A nanobody against a Rhabditida RGS domain-containing protein

The binder, a nanobody (VHH), covered a largely helical surface of an RGS domain-containing protein from Rhabditida, where a hydrophobic patch lay among acidic side chains. All structures and outcomes described here were computed, and none was measured experimentally.

Target sequence: MVVCCFGHFLKGEFSDENVDFWIECEEFRKMKEGKKSTIQKAHSIYNKYIAEQSPKEVNLDSDTRAATKAALENGAKPNMFSLAQTRIEQLMAKDSYRRFFKIKIIPGSINK

Starting binder sequence: EVQLVESGGGLVQAGGSLRLSCVASGITIETHLMAWYRQPPGNERDWVATIYGERTLYADSVKGRFTVSRDNAKNTLYLQMNSLEPEDTATYYCWDYKNRIWGQGTLVTVSS

Backbone model:
């Protein structure tokens, strides 16, 4: 998917990071607390999506970022991303043009 | 090869109901984030609903009227559409986020 313009659409590219983040948060909820793999995964999600200037940074307010960082440092509990995940759901739901799954159309599939 | 085939569209009076189906092959939809989108005539494709695991999300314009579900044994995604309005007129597509694959679409026309 390419291209949004003002009034109709923001670019759909941040919705890809938002969807990816949301999925990873949902899967993280299922991981067992206290395992090394769980702590490693929490750091991976944080460094990919939440840390400032991260490669797939999602749009979160500073309080939500700070709360998530504190939760990471406090043992990486399975629900540690819940606040951030909810903020992303709200962002995606409120943006009528930048909807949850703005994605590319596969050439040729529509015309048949 | 991944394939999604929508069906169940048609002409319906305002206030009526329709149930759309999306039969998938080449994937197991139970483990995928699946979504419904719609493209009103002359407009861009808009997100309608998402299902992932036990989570469902809806666009504000359809919340309370539409229900997304799936039947894992039939590998089929559903969209139950109630209280249809003329503004719901669109081609409806199912979408597999992981593979970025659309179905061919099924047309829903809601007459006043």

Residues are numbered sequentially along each chain, without an antibody numbering scheme. At the start, binder Leu33, Tyr52, Arg55, Leu57 and Tyr97 gathered around target Val19, Trp22 and Ile23 and the acidic residues nearby. Each step made one swap in the template, meaning the best design so far, and was compared with it.

Step 1. After Tyr52Pro, the binder was predicted to bind far more loosely. In CDR2, Tyr52 had packed against target Trp22, Ile23, Glu26 and Glu27 and hydrogen-bonded to Glu27. Proline offered neither that reach nor a donor, and the variant could not be placed with confidence.

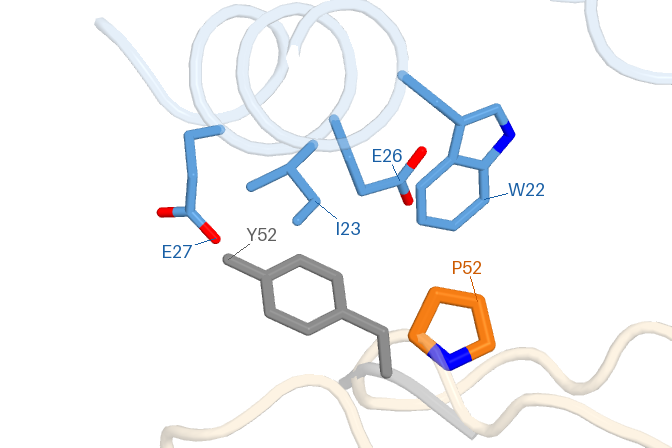
Tyr52Pro near target Trp22, Ile23, Glu26 and Glu27, with the old side chain in gray, the new one in orange and target residues in blue. Here and below, any dashes link polar atoms that lie close in one sampled model; the discussion ignores those that don't recur across predictions.

Step 2. The Thr50Ile variant was expected to keep about the template's affinity. Thr50 of CDR2 had made no steady contact, whereas isoleucine reached target Phe14. As the pose shifted, binder Leu33 met target Trp22 and binder Trp47 met target Ala93, but binder Leu57 left Trp22. Gains and losses may have cancelled, and the template was retained.

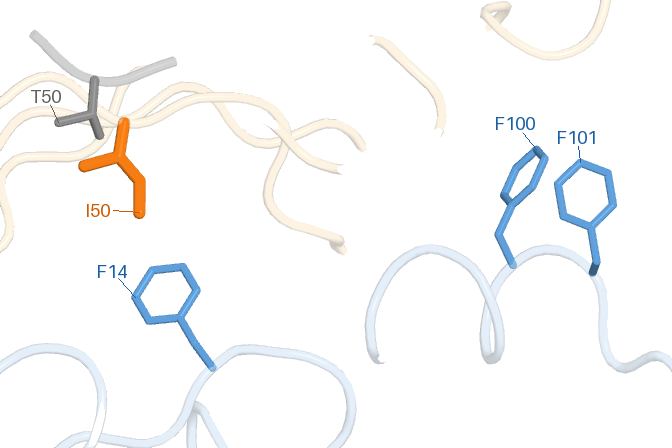
Thr50Ile with target Phe14, Phe100 and Phe101.

Step 3. Predicted binding after Tyr97Gly was worse than the template's. In CDR3, Tyr97 had rested on target Val19, Asp20 and Ile23, hydrogen-bonding to Asp20 and the Asp16 backbone. Glycine kept no steady contact. In a shifted pose, binder Leu33 reached target Trp22, binder Trp95 reached target Val19, and binder Arg100 formed a salt bridge with Asp20, perhaps compensating in part.

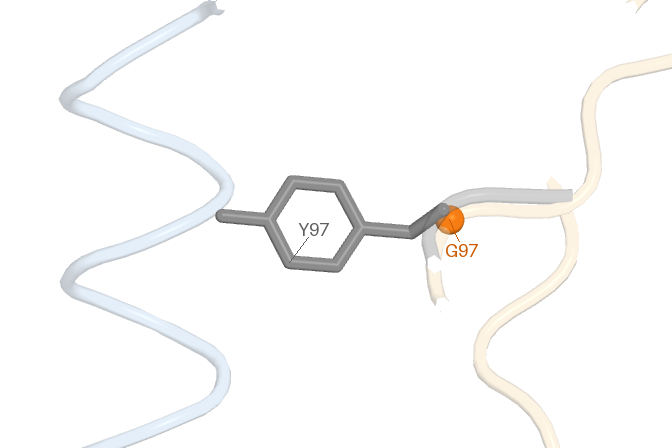
Tyr97Gly, with the old binder laid onto the new pose and no target residue near enough to draw.

Step 4. After Tyr97Met, the binder was computed to bind much more loosely, and no reliable pose emerged. Methionine was hydrophobic enough for target Val19 and Ile23, but it lacked the ring and could not donate a hydrogen bond to Asp20.

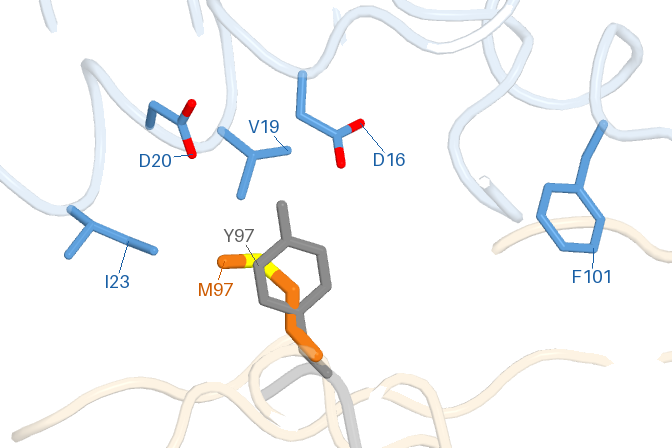
Tyr97Met with target Asp16, Val19, Asp20, Ile23 and Phe101.

Step 5. The Tyr52Arg variant was predicted to lose much of its affinity. A positive charge might have complemented target Glu26 and Glu27, yet the placement became uncertain. Charge apparently could not substitute for the tyrosine's packing on target Trp22 and Ile23.

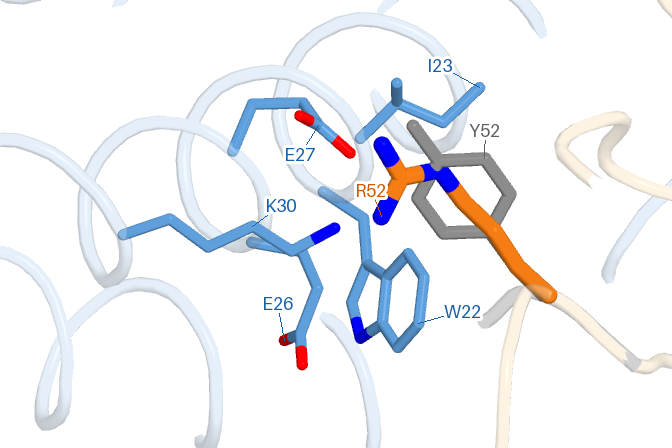
Tyr52Arg laid onto the earlier pose, with target Trp22, Ile23, Glu26, Glu27 and Lys30.

Step 6. Computed binding after Leu33Thr was worse than the template's. Leu33 of CDR1 had leaned on target Ile23. Threonine, shorter, polar and branched near the backbone, probably served that hydrophobic contact poorly, although no dependable pose was available to show it.

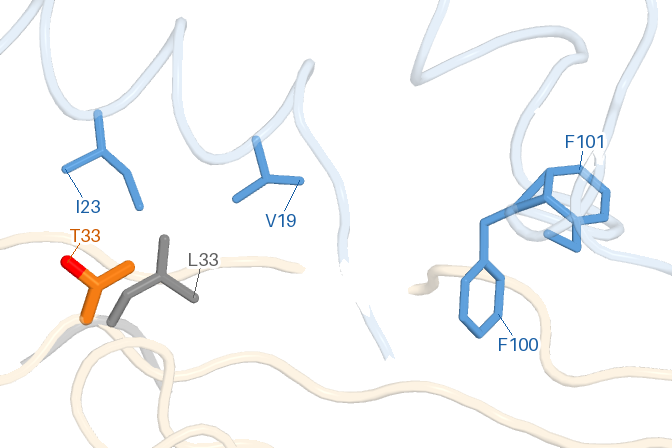
Leu33Thr with target Val19, Ile23, Phe100 and Phe101.

Step 7. After Tyr52Leu, the binder was expected to bind far more loosely. Leucine preserved hydrophobic character but gave up the flat ring and the hydrogen bond to target Glu27. The model found no convincing arrangement, suggesting that nonpolar bulk alone was insufficient.

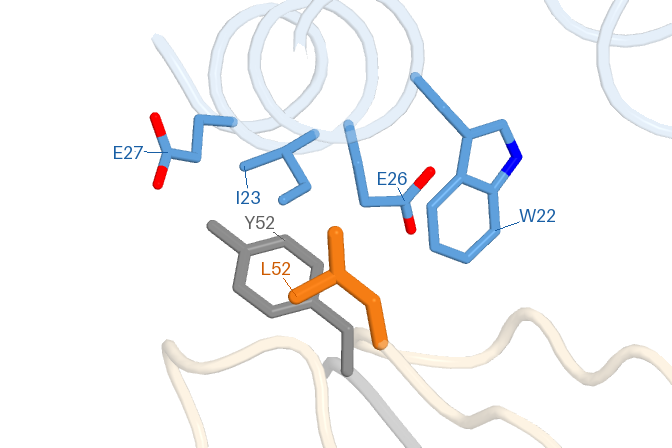
Tyr52Leu with target Trp22, Ile23, Glu26 and Glu27.

Step 8. The Tyr97Phe variant suffered a large predicted loss of affinity, and its pose was unresolved. Only the hydroxyl had been removed, which pointed to the hydrogen bonds with target Asp20 and the Asp16 backbone as an important part of the tyrosine's contribution.

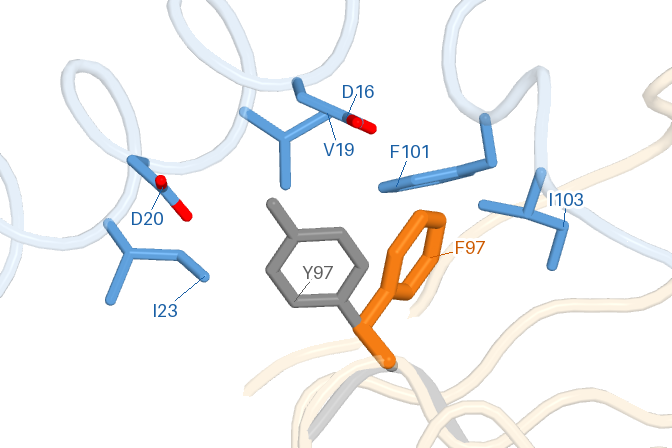
Tyr97Phe laid onto the earlier pose, with target Asp16, Val19, Asp20, Ile23, Phe101 and Ile103.

Step 9. Modelled binding after Leu33Ile was far worse than the template's, with no trustworthy pose. Isoleucine matched leucine in size and hydrophobicity but, like threonine, branched at the β-carbon. Shape may therefore have mattered beside target Ile23, though that contact did not explain why isoleucine fared worse than threonine.

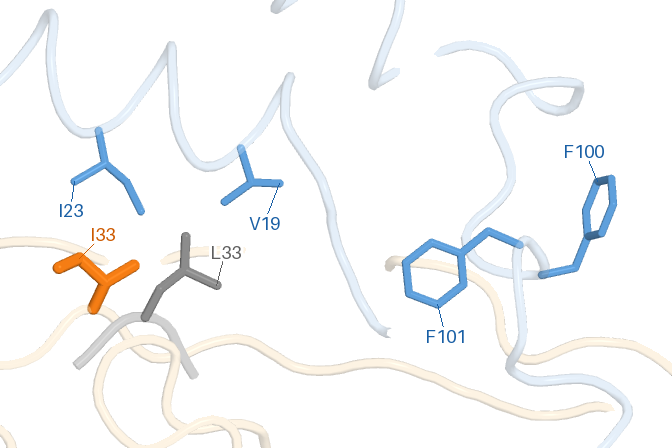
Leu33Ile with target Val19, Ile23, Phe100 and Phe101.

Step 10. After Tyr97Ile, the binder was predicted to bind far more loosely and could not be positioned reliably. Like methionine and phenylalanine, isoleucine offered nonpolar bulk with no donor for target Asp20. All three fared worse than glycine, possibly because they hindered the rearrangement that glycine allowed.

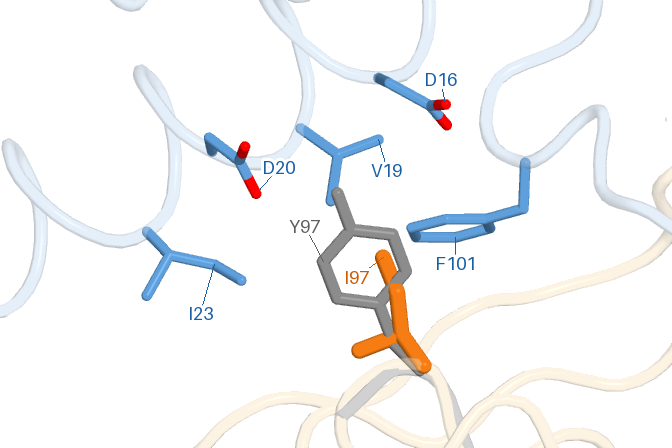
Tyr97Ile laid onto the earlier pose, with target Asp16, Val19, Asp20, Ile23 and Phe101.

Step 11. The Thr50Ser variant was predicted to gain affinity and became the template. Neither threonine nor serine touched the target steadily. The pose shifted, and binder Tyr52 stopped packing on target Glu27 while keeping its hydrogen bond to it. These contacts did not account for the gain, which may have been an indirect effect of removing a methyl group.

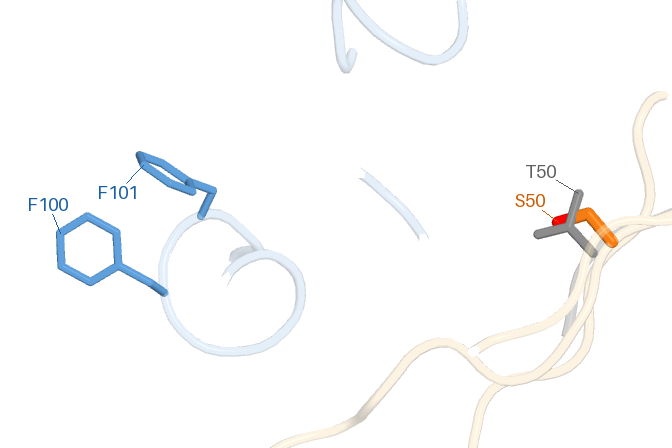
Thr50Ser with target Phe100 and Phe101.

Step 12. Predicted binding after Arg100Ile was far worse than that of the Ser50 template. Arg100 of CDR3 had only grazed target Phe14 and Ser15, and isoleucine merely brushed Phe14. Elsewhere, binder Asp60 lost its packing and backbone hydrogen bond with target Ala93, and binder Tyr97 came away from target Ile23. The arginine may have steadied the pose through attraction to the acidic surface.

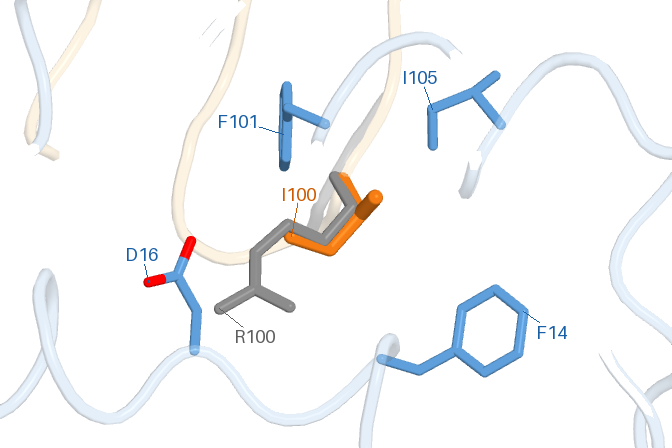
Arg100Ile, with the old binder laid onto the new pose, beside target Phe14, Asp16, Phe101 and Ile105.

Step 13. After Tyr97Met, now on the Ser50 template, the binder was again expected to bind much more loosely, and its pose was uncertain. Tyr97 had still hydrogen-bonded to target Asp20 and the Asp16 backbone here, and Ser50 apparently could not offset the loss of those bonds.

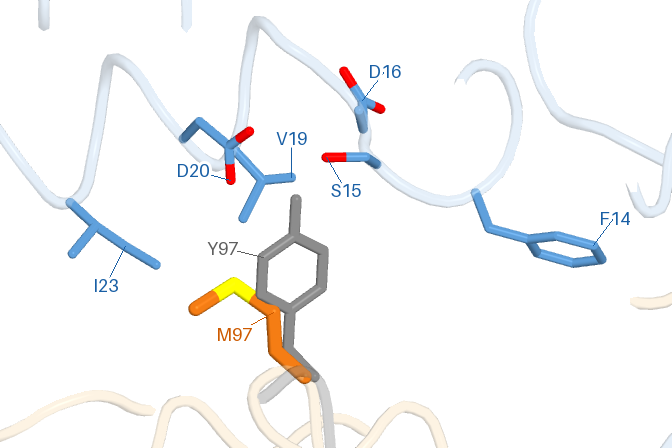
Tyr97Met laid onto the earlier pose, with target Phe14, Ser15, Asp16, Val19, Asp20 and Ile23.

Step 14. The Arg100Phe variant was computed to lose much of its affinity. An aromatic ring might have suited target Phe14, which arginine had lightly touched, but no credible pose resulted. Both hydrophobic replacements removed a positive charge from a binder facing target Asp16 and Asp20, a plausible shared cause.

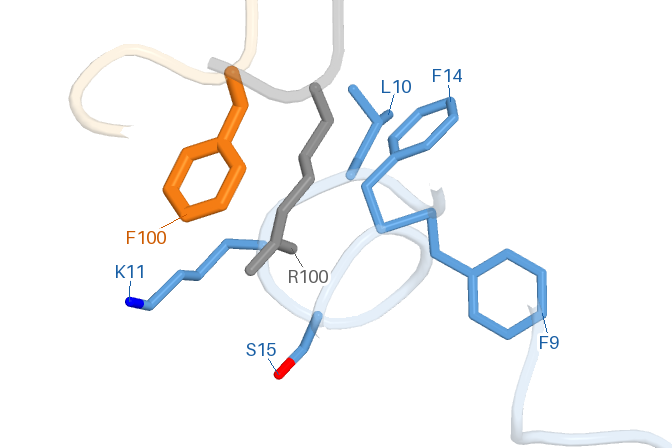
Arg100Phe with target Phe9, Leu10, Lys11, Phe14 and Ser15.

Step 15. Modelled binding after Tyr52His was far worse than the template's, and the placement was doubtful. Histidine retained a ring and a donor, but it was probably too short to cover target Trp22, Ile23 and Glu26 while hydrogen-bonding to Glu27.

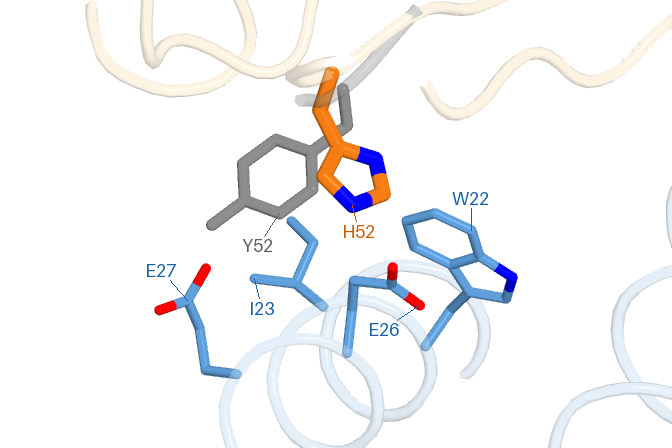
Tyr52His laid onto the earlier pose, with target Trp22, Ile23, Glu26 and Glu27.

Step 16. After Tyr97His, the binder was predicted to bind more tightly, and the swap was kept. Histidine preserved the hydrogen bond to target Asp20 and the packing on Val19, left Ile23, and packed on Asp16 instead of bonding to its backbone. In the shifted pose, binder Leu33 gained target Val19 and Trp22, and binder Trp47 gained target Met92. The smaller ring may have allowed a closer fit while still satisfying Asp20.

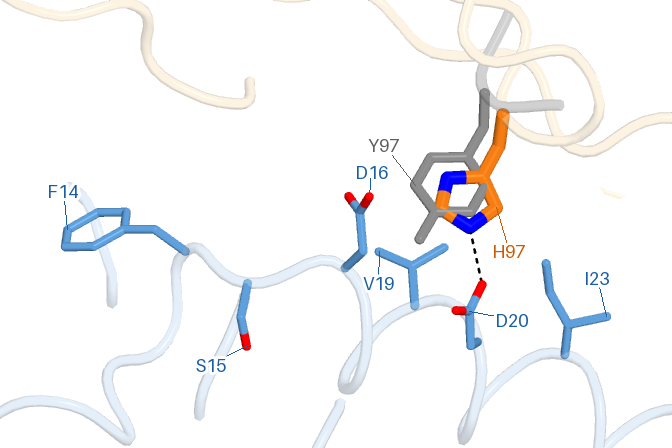
Tyr97His with target Phe14, Ser15, Asp16, Val19, Asp20 and Ile23.

The best design overall was Thr50Ser/Tyr97His. It was predicted to bind far better than the starting nanobody, although confidence in its modelled interface was only moderate.

Final binder sequence: EVQLVESGGGLVQAGGSLRLSCVASGITIETHLMAWYRQPPGNERDWVASIYGERTLYADSVKGRFTVSRDNAKNTLYLQMNSLEPEDTATYYCWDHKNRIWGQGTLVTVSS

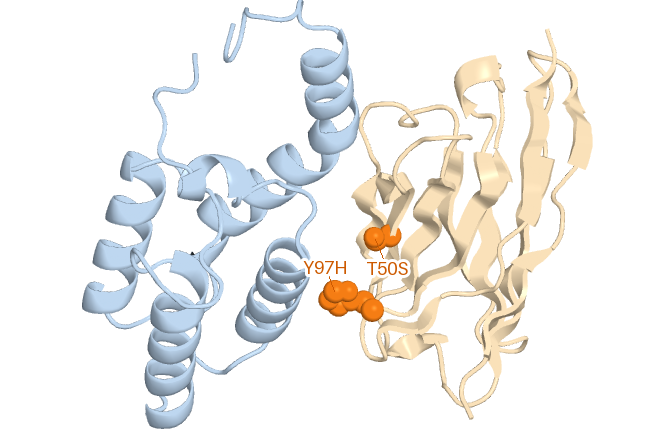
The final complex, with the target in pale blue, the binder in pale orange and the side chains that differ from the start as orange spheres.

The predictions favored a binder that covered the target's hydrophobic patch and met the surrounding acids with donors and positive charges. Binder Leu33 lay on target Val19, Trp22 and Ile23, and binder Tyr52 spanned that patch's edge to bond with target Glu27. Binder position 97 favored a ring able to donate a hydrogen bond to target Asp20, with histidine ahead of tyrosine on the Ser50 template. Arginine was preferred at binder position 100, where it finally formed salt bridges with target Asp16 and Asp20, and the small serine was preferred at position 50.

Other contacts were never tested by a swap. Binder Arg55 formed salt bridges with target Glu26 and Glu89, despite the like charge of nearby target Arg29, and binder Leu57 packed on target Trp22 and Glu89. In the binder's framework, Trp47 and Asp60 met target Met92 and Ala93, respectively. The predictions disfavored β-branched residues at binder position 33, every tested replacement of Tyr52, side chains without a donor at 97, and hydrophobic substitutes for Arg100.